# A phenylalanine between two cysteines: designing against an HMA domain

The most distinctive residue of this site is a phenylalanine exposed on the target between two cysteines, with a tyrosine and several lysines nearby. The target is an HMA domain-containing protein from Pseudomonadota. HMA domains commonly bind metal ions through a pair of cysteines like this one.

Target sequence: MIFFIIGALPNAIAWAQESTTTVIQVDGLSCPFCTYGLEKQLKKVVGVGSVSIDMKEGKATITMQQSVDDSVLRQAVEKAGFTARNISHR

Starting binder sequence: SKEERIELAEKYAEKFVEKLRKEGFSEEKIKRFAAEFVKQFLDYDFEDEDDAEDFLNYAIRQAKKLQ

This is the structural model for those sequences.
């Protein structure tokens, strides 16, 4: 008699399609409202959801709905007139 | 035209100031933010009035973060 332990996971795989968070360290965030163009350019990138600009920390925090190359993000930042120093994915 | 851009900037600056007062900002902060608002409004090349409205909403969000 062969004993097999059937480990059934009856709970369906709880699919949580989570957006990932990407933080871009940005030079030139020195005026309160000049960063409007940065938000616009980042939001135009396919796969970018929300954008939050923190001038005190010198960073743009974005949610990613799909994978986007760092070079595309850098180009968006540069097109807005700023410089991306680091891109960190969380 | 330049005159049209200035008139538009004044229109939106009044909206911006009114909103910050309703949110309880001090008059000192309102004065500083309004000056910066007008400066950046005139420097930006808006596509249309909807774009200018988006800038207004962005500026209010950023002012609240910097409060």
């Amino acid at each position: 008699m062969i004993f097999f332990i059937i480990g059934a996971l009856p709970n369906a795989i709880a699919w949580a399609q989570e957006s990932t968070t990407t933080v871009i360290q940005v030079d030139g965030l020195s005026c309160p409202f000049c960063t409007y163009g940065l938000e616009k350019q980042l939001k135009k990138v396919v796969g970018v959801g929300s954008v939050s600009i923190d001038m005190k920390e010198g960073k743009a925090t974005i949610t990613m709905q799909q994978s986007v190359d760092d070079s595309v993000l850098r180009q968006a930042v540069e097109k807005a007139g700023f410089t991306a120093r680091n891109i960190s994915h969380r | 035209s330049k005159e049209e851009r200035i008139e538009l900037a004044e229109k939106y600056a009044e909206k911006f100031v009114e909103k910050l007062r309703k949110e309880g900002f001090s008059e000192e902060k309102i004065k500083r933010f309004a000056a910066e608002f007008v400066k950046q409004f005139l420097d930006y090349d808006f596509e249309d009035e909807d774009d200018a409205e988006d800038f207004l909403n962005y500026a209010i969000r950023q002012a609240k973060k910097l409060q």

The binder was a 67-residue minibinder with three helices. Its second and third helices met the target's F33, while acidic residues in and after the loop between them faced the target's Y36, K40 and K44. Structures and effects alike were computed, not measured: each effect came from comparing how a structure prediction model scored the interfaces. Whether any of these designs binds is unknown.

## The third helix against F33 and the neighboring strand

The first replacement was Q to M at position 62, on the binder's third helix, where Q62 touched the target's F33. Predicted binding to the target moved upward, and this variant became the parent. M62 reached P32, F33, I53 and M55 of the target. A flexible, nonpolar side chain probably suits this greasy patch better than a polar amide.

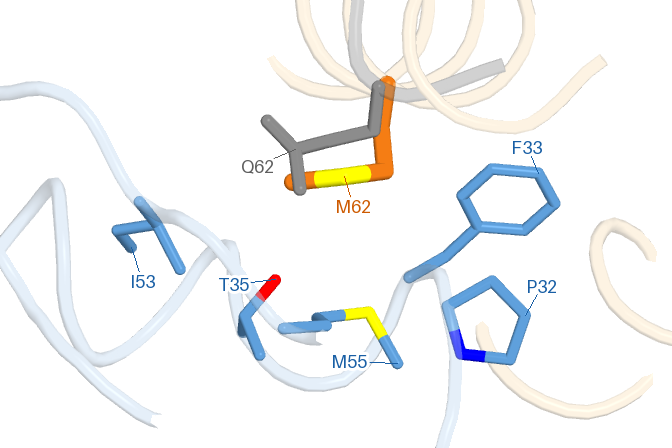
Q to M at position 62, with the old side chain in gray, the new one in orange and the target's P32, F33, T35, I53 and M55 in blue. The close-ups each come from a single predicted structure, whose polar contacts are dashed; the description keeps to bonds found in a majority of the models.

Next came K to Q at position 65, near the end of the same helix. The K65 side chain hydrogen-bonded to the target's S52 and to the backbone of its I53. When Q65 was introduced into the parent, predicted binding held about steady, so the parent stayed. Q65 kept the bond to the I53 backbone and lost the one to S52, which suggests that the S52 bond counted for little.

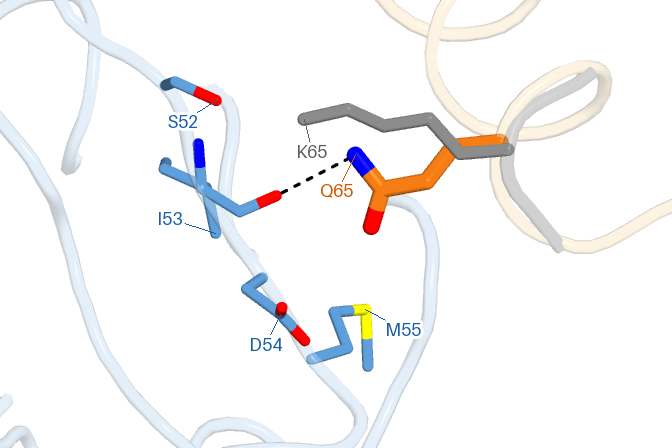
K to Q at position 65, near the target's S52, I53, D54 and M55.

A triple variant then combined F to M at position 55, Y to Q at position 58 and K to W at position 65. In the parent, F55 lay against the target's F33 and Y36. Y58 hydrogen-bonded to T35 and also touched Y36 and E39, and K65 made the bonds just described. The variant was dropped, as it was predicted to bind far worse. The model found no reliable placement for the three new side chains, so the contacts cannot say which replacement did the harm.

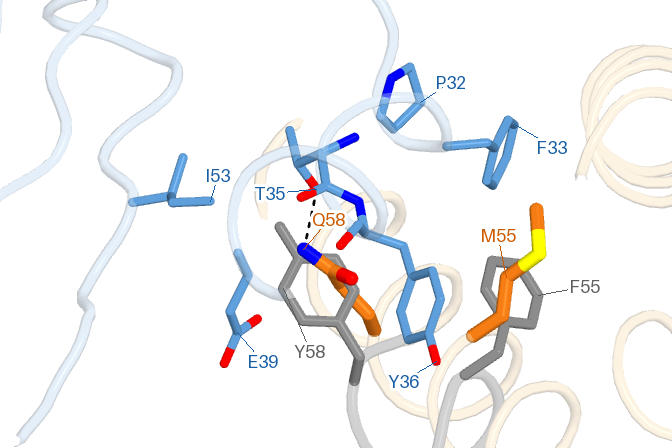
Y to Q at position 58 and F to M at position 55, near the target's P32, F33, T35, Y36, E39 and I53.

## The second helix and the loop after it

Position 40 sits on the second helix, where Q40 touched C31, F33 and C34 of the target. With Q to Y at position 40, predicted affinity decreased relative to the parent, which was kept. Y40 gained contact with the target's Y36 and a hydrogen bond to the backbone of its G37. Elsewhere the binder lost R61's salt bridge with the target's E39 and M62's contact with P32. The larger ring may have cost more at its neighbors than it gained.

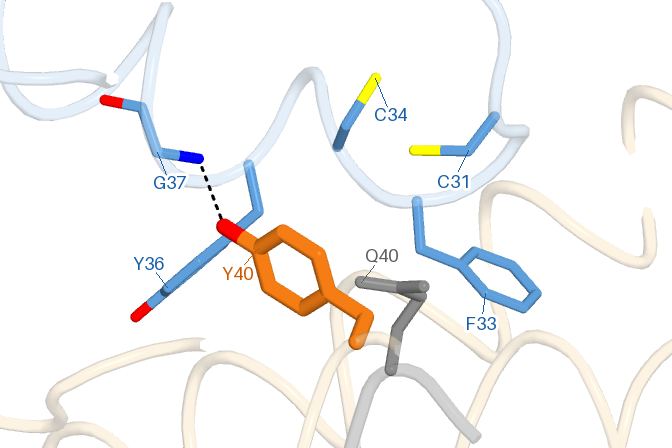
Q to Y at position 40, near the target's C31, F33, C34, Y36 and G37.

Another triple variant placed D to Y at position 51, A to V at position 59 and L to F at position 66, all on the third helix. D51 bonded to the target's Y36 through both backbone and side chain and formed a salt bridge with K40. A59 touched F33, and L66 touched P32. Together, the replacements shifted predicted binding strongly and unfavorably, and the parent stood. V59 and F66 kept their contacts, but Y51 only grazed Y36. Losing a negative charge beside K40 probably contributed, though the three were never separated.

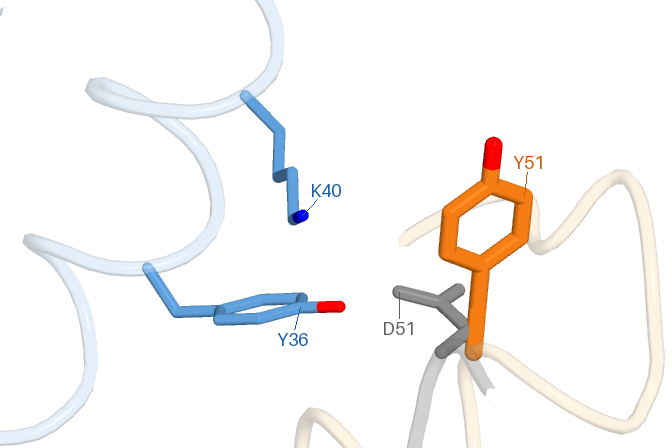
D to Y at position 51, near the target's Y36 and K40.

The next variant joined F to A at position 33, Y to I at position 44 and F to R at position 46. The binder's F33, on its second helix, packed against the target's F33. Y44, in the loop, lay on the target's Y36, which F46 hardly met. Predicted binding moved sharply downward, and the parent remained. With no dependable pose for the new side chains, the cause stayed open.

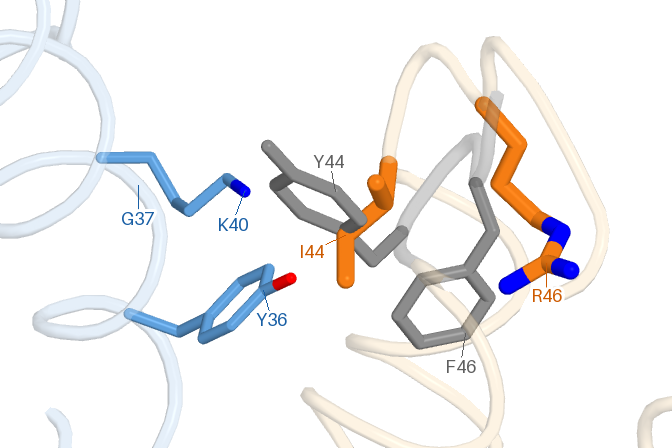
Y to I at position 44 and F to R at position 46, near the target's Y36, G37 and K40.

E to F at position 36 followed, again on the second helix, where E36 touched the target's P32 and F33. When F36 was introduced into the parent, predicted binding declined, and the replacement was not carried forward. F36 touched the same two residues. The losses lay elsewhere: R61's salt bridge with the target's E39, and K65's bond to the I53 backbone. Added bulk may have disturbed the fit, but the contacts at position 36 do not explain the result.

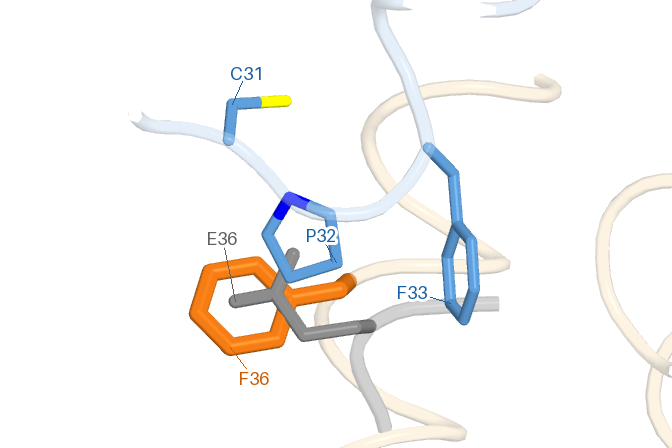
E to F at position 36, near the target's C31, P32 and F33.

## Large and small side chains around F33

One variant combined F to L at position 55, Y to F at position 58 and L to I at position 66. The parent's F55 lay against the target's F33 and Y36, Y58 bonded to T35 and touched Y36 and E39, and L66 rested on P32. It was a clear drop, predicted to bind far worse than the parent. No trustworthy pose emerged for the new side chains, so none of the three could be blamed.

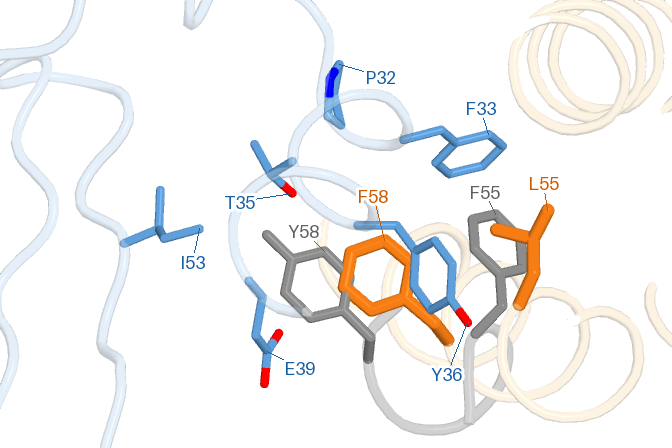
Y to F at position 58 and F to L at position 55, near the target's P32, F33, T35, Y36, E39 and I53.

The following variant carried Q to A at position 40, A to S at position 59 and I to V at position 60. Q40 touched the target's C31, F33 and C34, A59 touched F33, and I60 had no steady contact with the target. Predicted affinity increased relative to the parent, and all three replacements were carried forward. A40 kept F33 and C34 but lost C31, S59 stayed on F33, and V60 still met nothing steadily. The contacts do not account for the gain or show which replacement earned it.

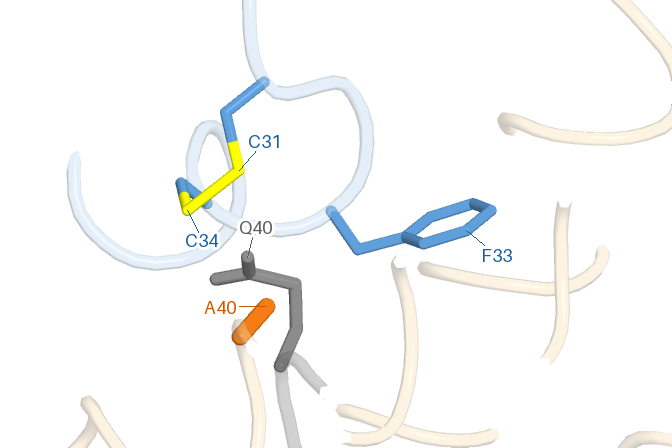
Q to A at position 40, near the target's C31, F33 and C34.

S to M at position 59 was then tried alone, where S59 touched the target's F33. Placed in the new parent, it shifted predicted binding far in the unfavorable direction and was dropped. M59 still touched F33, and L66 now did too, but the binder's F16 and F37 lost their hold on F33, and A40 lost C34. The longer side chain probably crowded a tight spot.

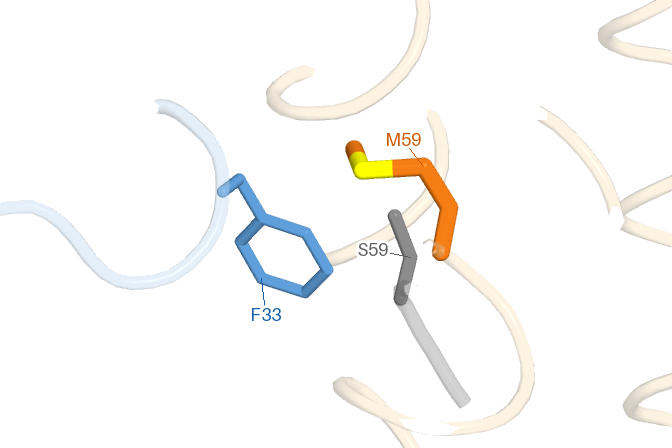
S to M at position 59, near the target's F33.

## The acidic loop and the tyrosine

E to W at position 47 changed a loop residue that formed salt bridges with the target's K40 and K44. Predicted binding moved steeply downward, and the parent stayed. W47 found no steady contact. Y44 lost the target's G37, and D51 lost its side-chain bond to Y36 and its packing there, while D54 gained a bond to Y36. Giving up a negative charge that faced two lysines is the likeliest reason.

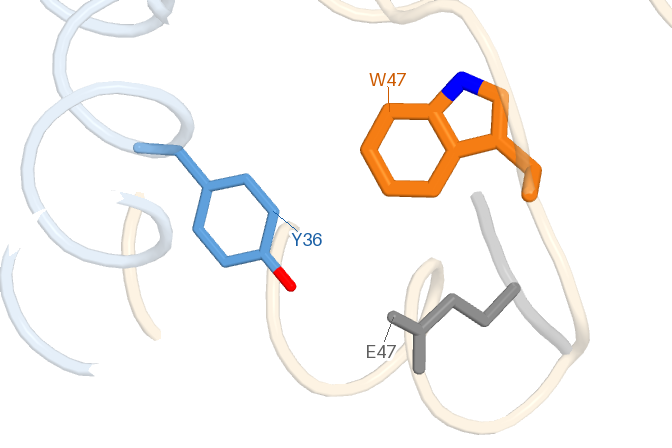
E to W at position 47, with the old binder laid onto the new pose, near the target's Y36.

Next, F to A at position 33, F to L at position 55 and Y to H at position 58 went in together. The binder's F33 packed on the target's F33, F55 on F33 and Y36, and Y58 bonded to T35 and touched Y36 and E39. When the three were introduced into the parent, predicted binding held roughly steady, and none was adopted. A33 kept its contact, and L55 kept only Y36. H58 bonded to T35, E39 and the Y36 backbone, which may have offset losses elsewhere.

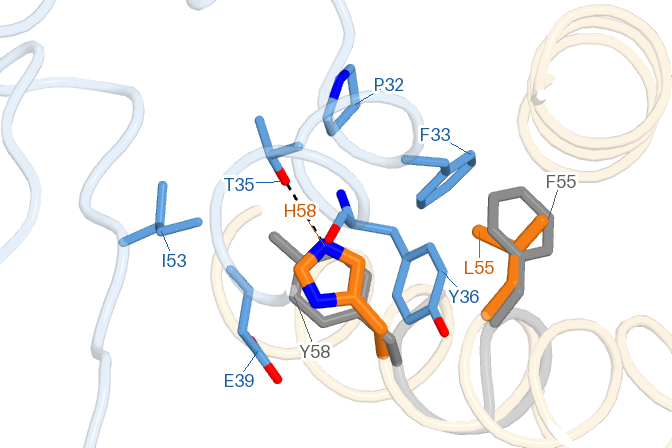
Y to H at position 58 and F to L at position 55, near the target's P32, F33, T35, Y36, E39 and I53.

A further variant paired F to Y at position 33 with D to E at position 51 and S to A at position 59. The binder's F33 and S59 touched the target's F33, while D51 bonded to Y36 and formed a salt bridge with K40. This one was not kept, being predicted to bind worse. Y33 and A59 held F33, and E51 kept the salt bridge but lost both bonds to Y36. E47 also lost its salt bridges with K40 and K44, a plausible cost, though no single replacement can be blamed.

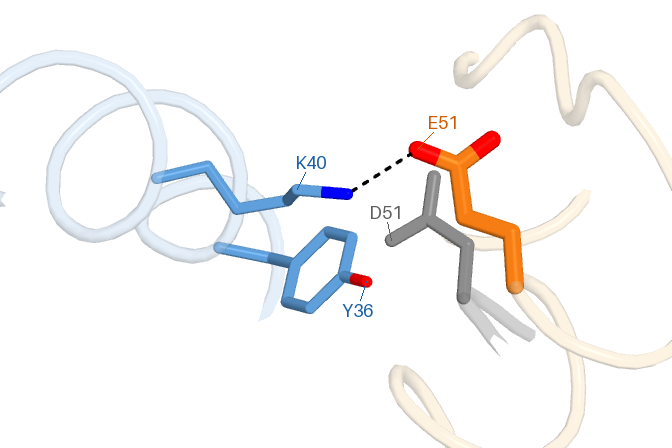
D to E at position 51, near the target's Y36 and K40.

With Y to H at position 44, the loop residue in question lay on the target's Y36 and G37. Predicted affinity roughly matched the parent's, so the parent was unchanged. H44 kept Y36 and lost G37. Both side chains are aromatic, which may be enough here.

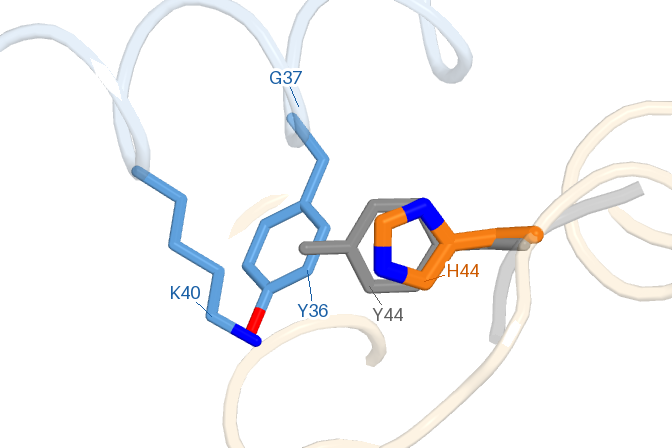
Y to H at position 44, near the target's Y36, G37 and K40.

## The helix end and position 58

L to W at position 66 replaced a residue that touched the target's P32 and M55. Placed in the parent, it shifted predicted binding far in the unfavorable direction and was rejected. W66 touched M55 and K56 but not P32, and M62 lost P32 as well. The large side chain was probably too big for this edge.

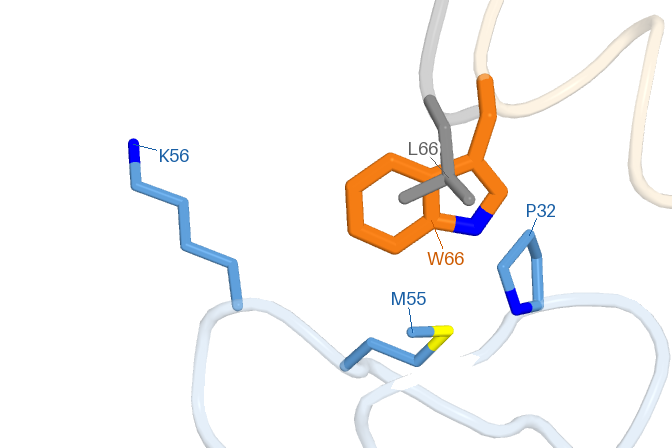
L to W at position 66, near the target's P32, M55 and K56.

Y to M at position 58 tested the middle of the third helix, where Y58 bonded to the target's T35 and touched Y36 and E39. Predicted binding moved far downward, and the parent held. M58 touched F33 and Y36 but lost T35 and E39, perhaps because it has no flat ring to offer.

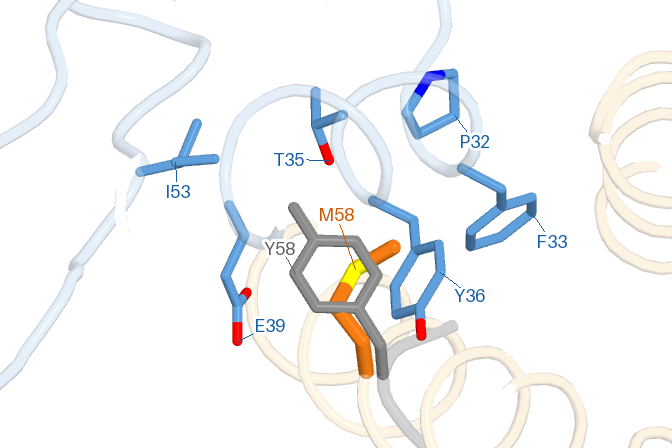
Y to M at position 58, near the target's P32, F33, T35, Y36, E39 and I53.

Y to F at the same position 58 removed only the hydroxyl from the side chain that bonded to T35. When F58 was introduced into the parent, predicted binding improved, and it was carried forward. The T35 bond was gone, but F58 touched F33, T35, Y36, E39 and I53 of the target. The ring seems to matter more than the hydroxyl.

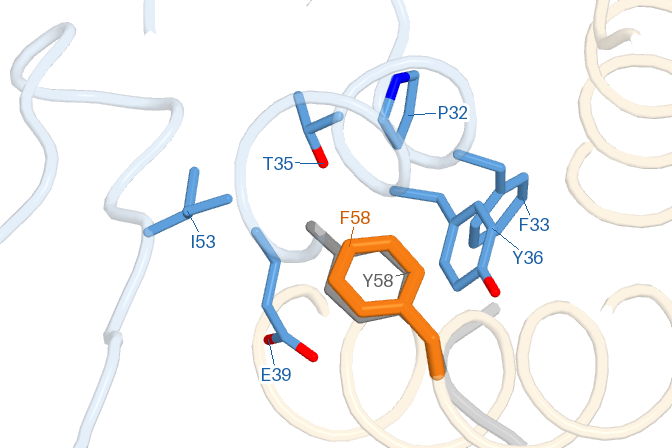
Y to F at position 58, near the target's P32, F33, T35, Y36, E39 and I53.

That variant was the overall best, predicted to bind far better than the starting design. It carried A40, F58, S59, V60 and M62.

Final binder sequence: SKEERIELAEKYAEKFVEKLRKEGFSEEKIKRFAAEFVKAFLDYDFEDEDDAEDFLNFSVRMAKKLQ

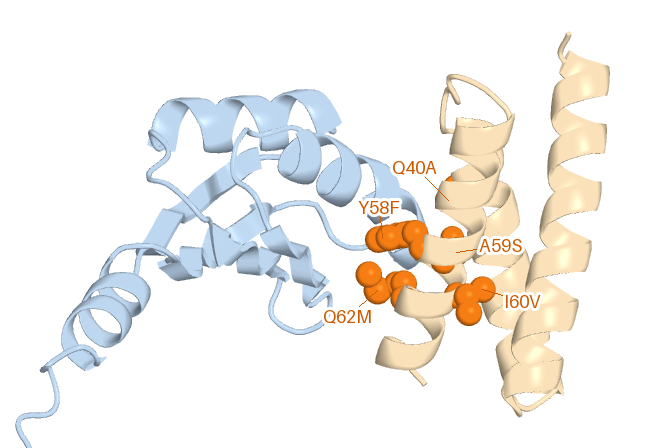
The whole final complex, with the target in pale blue, the binder in pale orange and the side chains that differ from the start as orange spheres.

## What this target wants from a binder

The predictions favor a greasy surface around the target's F33, built from the second and third helices. Position 62 favored a flexible nonpolar side chain, and position 58 an aromatic ring: F did best, while M, without a ring, fared far worse. Position 59 favored a small residue, since M there was costly. Position 40 also seemed to prefer something small: Y was worse, and A came in with a gain it shared with two other replacements. L suited position 66, where W was far worse.

Near the target's lysines, the predictions favored keeping E47, and probably D51, whose replacements were tested only in combination. Y44 and K65 tolerated a modest change, to H and Q respectively. The replacements to avoid are bulky ones at positions 36, 40, 59 and 66, and any that give up the negative charge at position 47.